Target, a response regulator receiver from Nitrosococcus: MLVPEILLVIRKRGNIRVLRQALEAHKLTCVEVSSKEALEGLLEKPLCPDLALVDVSGFGESIKSMCELLQQKEIPFIVLSAKGELSLSNQALYHGAASILEKPIIKPLLLKLIRRMVHAGAC

Starting design, a 94-residue minibinder: SDADARELEELRRRAEALLRRVRAMPAGSRETPEQRREREELNRRSQEVSRRVWARFASLSEAEQDRGLDLIPATDAILRITYAILEQQAKLAQ

Backbone model:
Amino acid sequence: MLVPEILLVIRKRGNIRVLRQALEAHKLTCVEVSSKEALEGLLEKPLCPDLALVDVSGFGESIKSMCELLQQKEIPFIVLSAKGELSLSNQALYHGAASILEKPIIKPLLLKLIRRMVHAGAC
Amino acid sequence: SDADARELEELRRRAEALLRRVRAMPAGSRETPEQRREREELNRRSQEVSRRVWARFASLSEAEQDRGLDLIPATDAILRITYAILEQQAKLAQ
């Protein structure tokens, strides 16, 4: 409860290492999944992450069902997308994403947005 | 900045007006080239505002950073509206 837990939904491992390091340096606990199946398995547990970060790259059509699952579990989430992924990002916003951030990720922006959202909501 | 917030508010109003026009169109209607240009312009302009603000984000004071974050709901709203326009136009074309 006292240390915010961030669920990282990211298919490409290189991206996850840099992001995880930045979050952990700012005292945020991270749990990561890199597939729809792993996300489904994780969310069957009584886990209650405070926020999810969803990188749409590489998930394709699975993004819709993953967003619906997070919404069903009442886990707020932010979508991370590249410039060429606007259609997927718009779809994620339509299916419940709290916000979209365009890559490359600006660390101070992400950290401030996370703090704002974690303080506004509780899990 | 105040100028960025005003630009986003104007873009949001234009997006809402376009959505209302598309919703009022009869079944069988298709997106006109003018409507497509307007929808694409709304997205492009809102993204340009966002990129301008975010490009300098790390160099802003904490107060300026907090005001920059307040723009995110406006840019997100514009994206949601333009997606709703696309969905409505797809329904009308069926």

The site ran from a target helix carrying L93 and Y94, across a strand at S99, to a helix with nonpolar P108, L109 and L113 beside positively charged K112 and R116. The binder met it mainly with helix 3, supported by helix 2. All structures and outcomes here are model predictions, with no experimental test behind them.

## Trial 1: Y83R

Y83R replaced a helix 3 ring that lay against target N90, Q91 and Y94. Predicted affinity fell, and the starting design remained the current lead. The variant could not be placed reliably, suggesting that a flexible, charged chain was a poor substitute for the ring.

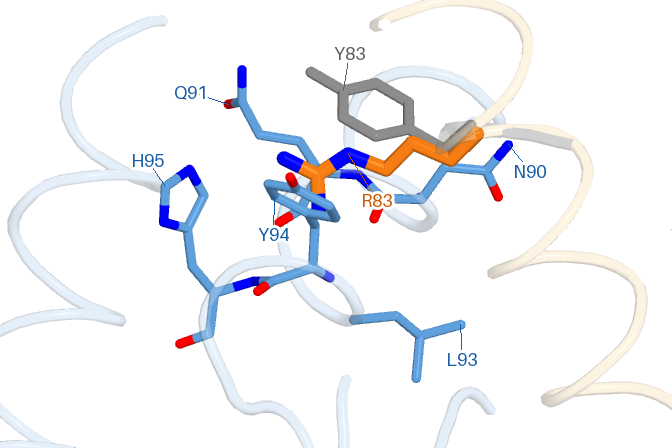
Y83R overlaid on the earlier pose near target N90, Q91 and Y94, with the old side chain gray, the new one orange and target residues blue. Throughout, dashed lines are the polar contacts of just the one model drawn; the discussion ignores those that don't recur across predictions.

## Trial 2: S50K

S50K lengthened a helix 2 residue that had no consistent target contact. It outperformed the starting design in silico and became the current lead. K50 hydrogen-bonded to the backbone of target I100, which serine was probably too short to reach.

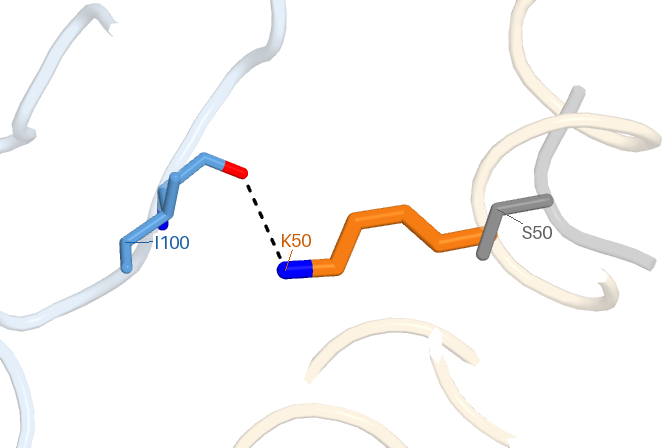
S50K beside target I100.

## Trial 3: P73S

P73S replaced a helix 3 proline that made no lasting contact with the target. Predicted affinity rose, and the substitution was kept. S73 made none either, but binder L69 gained packing against target L113, and binder I72 against target L109. Proline lacks a backbone hydrogen-bond donor, so removing it may have let the helix settle better.

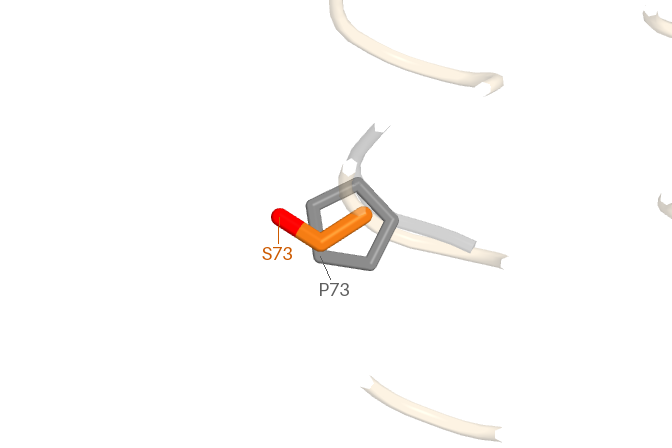
P73S, with no target residue close enough to draw.

## Trial 4: S46A

S46A removed a helix 2 hydroxyl that did not engage the target. It was predicted to be tolerated, without benefit, and was not kept. Alanine also stayed out of contact, which probably explained the indifference.

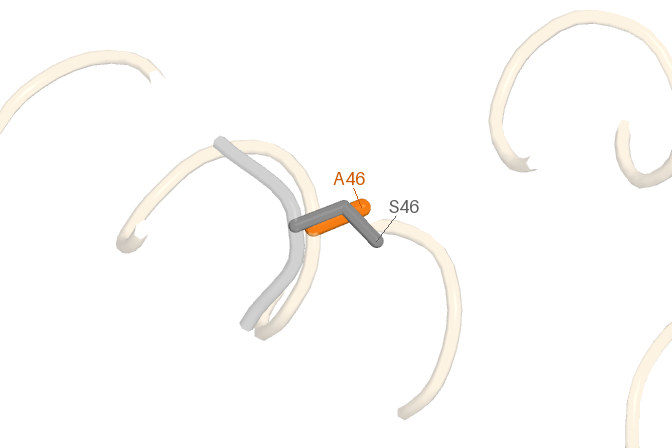
S46A, with no target residue in drawing range.

## Trial 5: D76A

D76A trimmed a helix 3 aspartate that touched target L93 and hydrogen-bonded to target S99. The substitution was computed to be strongly unfavorable and was dropped. No dependable binding pose emerged, consistent with the lost polar contact having anchored the helix.

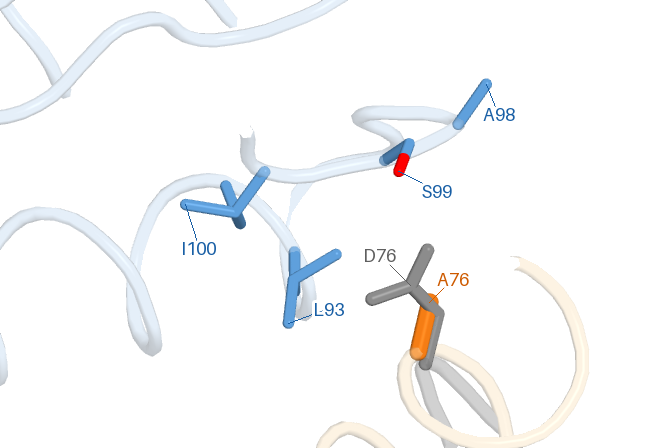
D76A near target L93, A98, S99 and I100.

## Trial 6: R51A/W54F

R51A/W54F altered two helix 2 residues. R51 formed a salt bridge with target E102 but sat near the like-charged K83, while W54 rested on target L101, E102 and L109. Predicted affinity held level, and the current lead stood. A51 lost contact, whereas F54 kept the tryptophan's partners and added target I106. Losing an attraction and a repulsion together may have evened out.

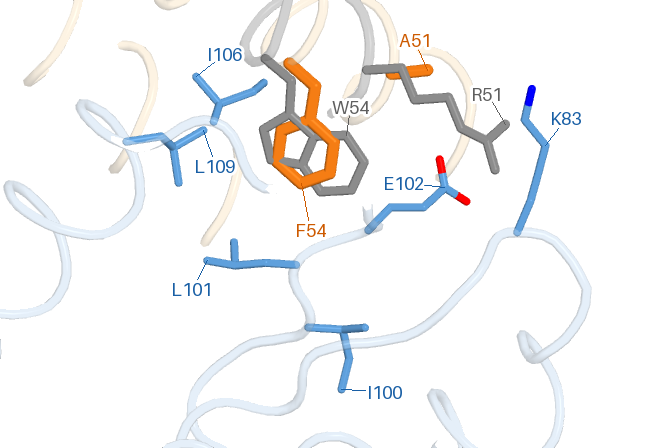
R51A/W54F with target K83, L101, E102, I106 and L109.

## Trial 7: A84V

A84V enlarged a helix 3 alanine that touched target Y94. The variant underperformed in silico and was set aside. Valine lost that contact, and binder W54 and L69 lost some packing, although other contacts formed. Its branched side chain may have fitted poorly here.

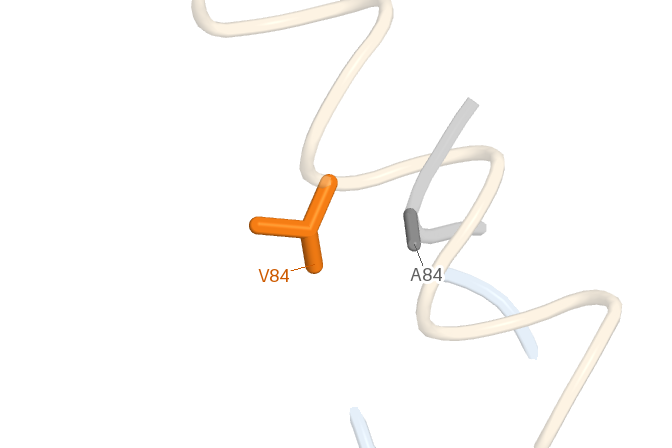
A84V, with the old binder overlaid on the new pose and no target residue near enough to draw.

## Trial 8: T75A

T75A shortened a helix 3 residue with no stable target partner. It was computed to be neutral and was not carried forward. A75 also had no partner, and binder I72 lost its contact with target L109 at no evident cost.

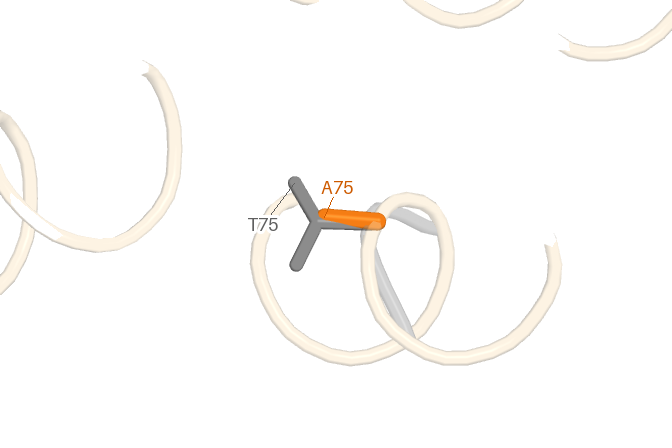
T75A, with no target residue close enough to show.

## Trial 9: W54M/D70Y

W54M/D70Y replaced the tryptophan lying on target L101, E102 and L109, and a helix 3 aspartate salt-bridged to target R116. The pair was predicted to be severely damaging and was discarded. In a different pose, M54 only grazed target I106, and Y70 leaned on R116 without pairing charges. The lost salt bridge was a plausible cause, but neither substitution was tried alone.

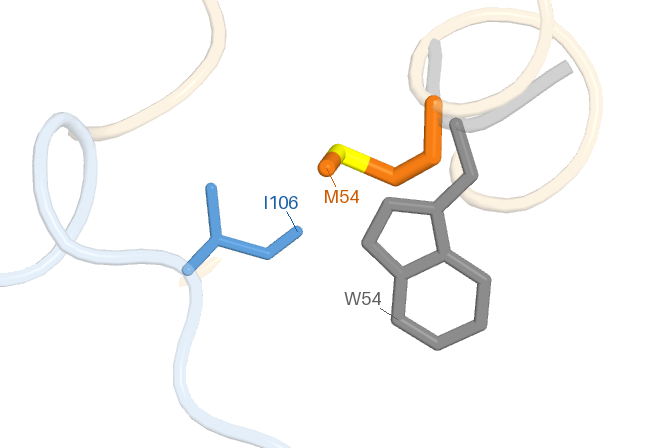
W54M near target I106, with the old binder overlaid on the new pose.

## Trial 10: R80M

R80M replaced a helix 3 arginine that packed against target L93 and hydrogen-bonded to the backbone of L93 and A97. The variant matched the current lead in silico and was not adopted. The pose shifted, with M80 against target Y94, H95, A97 and I100. This packing and new hydrogen bonds elsewhere may have offset the lost bonds.

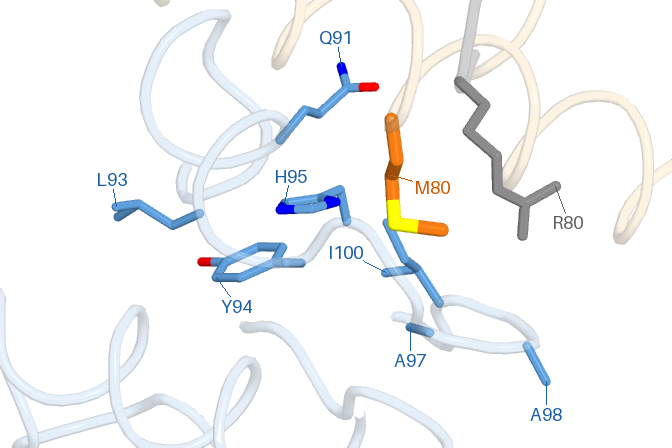
R80M among target L93, Y94, H95, A97 and I100.

## Trial 11: D76Y

D76Y put an aromatic ring where aspartate had contacted target L93 and S99. Predicted affinity fell sharply, so aspartate stayed. The variant had no well-defined placement, perhaps because tyrosine was too bulky to reproduce the hydrogen bond to the target strand.

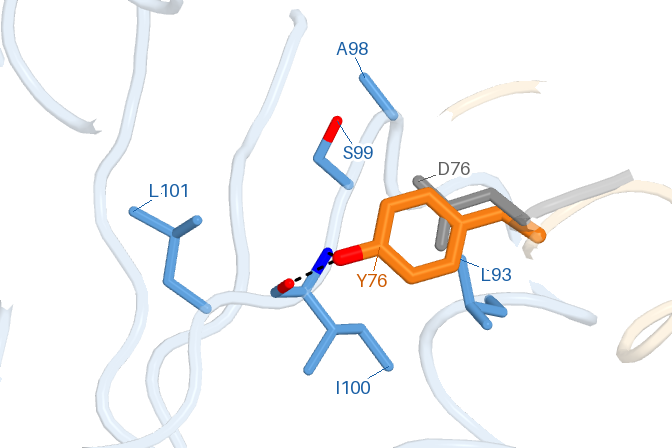
D76Y near target L93, S99, I100 and L101.

## Trial 12: L69Q

L69Q placed a polar amide where a helix 3 leucine nestled among target L109, K112, L113 and R116. It underperformed by a wide margin in silico and was dropped. No reliable pose was found. The target's leucines and the carbon stems of its charged residues probably needed a nonpolar partner.

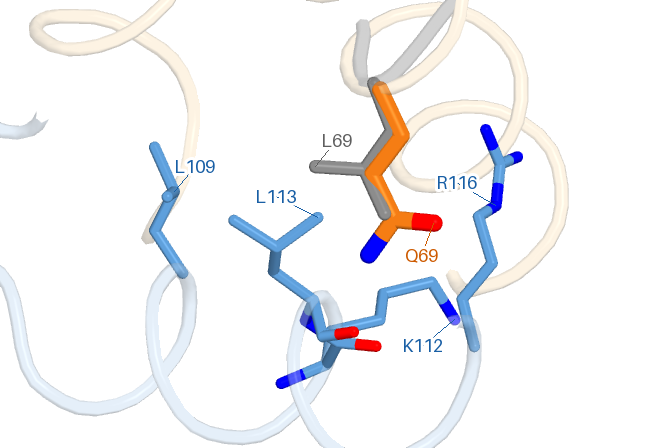
L69Q overlaid on the earlier pose, with target L109, K112, L113 and R116.

## Trial 13: E87N

E87N shortened and neutralized a helix 3 glutamate lying against target Y94. This was computed to be unfavorable, leaving the current lead in place. N87 only brushed target S89 and A92, the pose shifted, and binder K50 lost its hydrogen bond. Glutamate's length may have helped hold this end of the helix.

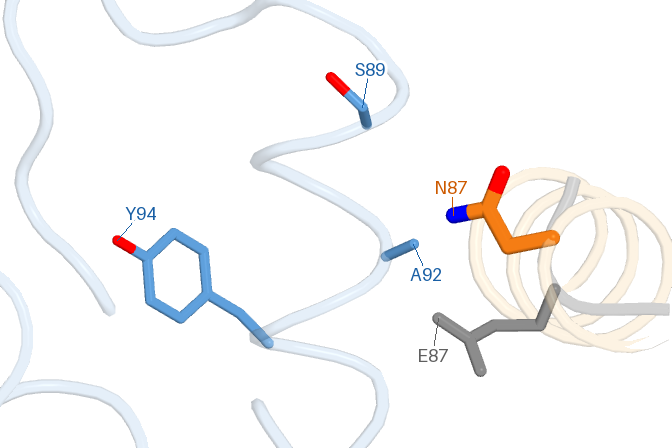
E87N with target S89, A92 and Y94.

## Trial 14: F57V/R80I

F57V/R80I replaced a helix 2 ring covering target P108, L109 and K112, and the arginine bonded to the target backbone at L93 and A97. Predicted affinity fell steeply, and neither was kept. V57 lost steady contact, while I80 touched L93 without hydrogen bonding. Since R80M had been tolerated, the missing ring was a likely contributor, though isoleucine could have carried its own cost.

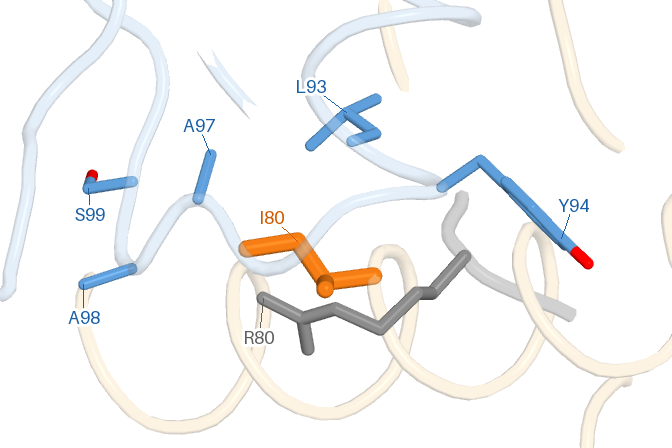
R80I near target L93, Y94 and A97.

## Trial 15: W54A/D76E

W54A/D76E removed the ring contacting target L101, E102 and L109, and lengthened the acid contacting target L93 and S99. The pair was predicted to be advantageous and joined the current lead. A54 barely reached target I106 and L109, while E76 kept the aspartate's contacts and added a hydrogen bond to the backbone of target I100. The extra reach may have helped, but the two effects were not separated.

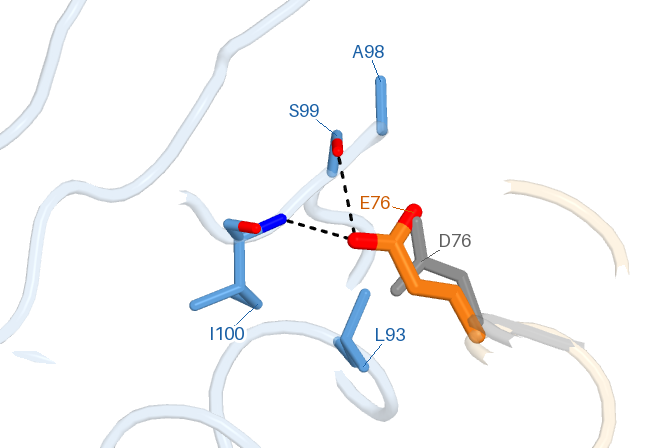
D76E beside target L93, A98, S99 and I100.

## Trial 16: E76Q/Y83L

E76Q/Y83L neutralized the glutamate bonded to target S99 and I100, and replaced the ring on target N90, Q91 and Y94. The variant underperformed in silico and was not kept. Q76 touched S99 but lost both hydrogen bonds, and L83 contacted target N90, L93 and Y94. Either the lost bonds or the lost ring could have been responsible.

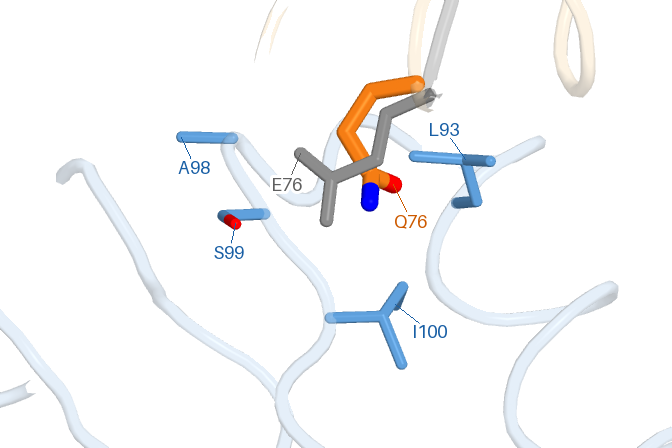
E76Q beside target L93, A98, S99 and I100.

## Trial 17: A55R/L69Y

A55R/L69Y enlarged a helix 2 alanine that skimmed target I106 and the leucine against target K112, L113 and R116. The combination was computed to be unfavorable and was dropped. Both residues kept their partners, but binder Q65 lost contact with target K112, and binder D66 lost a backbone hydrogen bond to target R116. Crowding by tyrosine was one possible reason, and the added charge another.

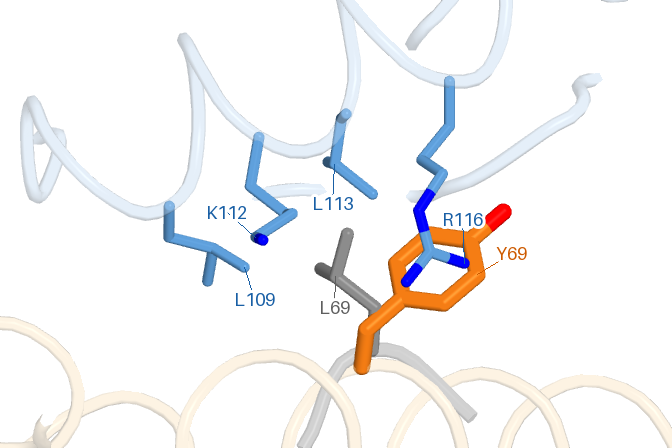
L69Y among target L109, K112, L113 and R116.

## Trial 18: A58P

A58P replaced a helix 2 alanine in marginal contact with target P108. It was predicted to be damaging, and the current lead stood. P58 packed against target I106 and contacts formed elsewhere, but binder E76 lost its bond to target S99, and binder D66 and I72 each lost a contact. Proline may have distorted the helix.

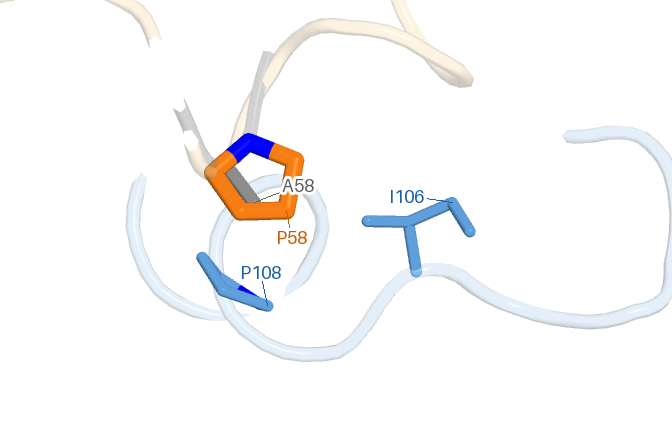
A58P near target I106 and P108.

## The final design and what the target favored

The best design carried S50K/W54A/P73S/D76E and far outperformed the start in silico, with a confidently predicted interface.

Final sequence: SDADARELEELRRRAEALLRRVRAMPAGSRETPEQRREREELNRRSQEVKRRVAARFASLSEAEQDRGLDLISATEAILRITYAILEQQAKLAQ

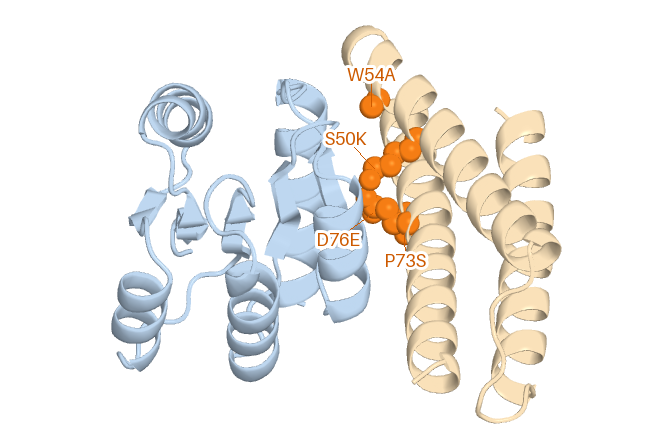
The final complex, with the target pale blue, the binder pale orange and side chains that differ from the start as orange spheres.

At the target strand, the predictions favored long hydrogen-bonding side chains: lysine at binder position 50 and an acid at 76, where glutamate reached both target S99 and I100. On the target helix spanning P108 to R116, they favored nonpolar binder F57 and L69, with acidic D66 and D70 pairing with its positive charges. Around target L93 and Y94, they favored tyrosine at binder position 83, a small alanine at 84 and glutamate at 87, with arginine or methionine at 80.

Binder positions 46 and 75 accepted alanine, and W54 was dispensable alongside D76E. The predictions argued against proline at binder positions 58 and 73, alanine or tyrosine at 76, glutamine at 69 and arginine at 83. Removing binder F57 or D70 also looked risky, although each was changed only together with another substitution.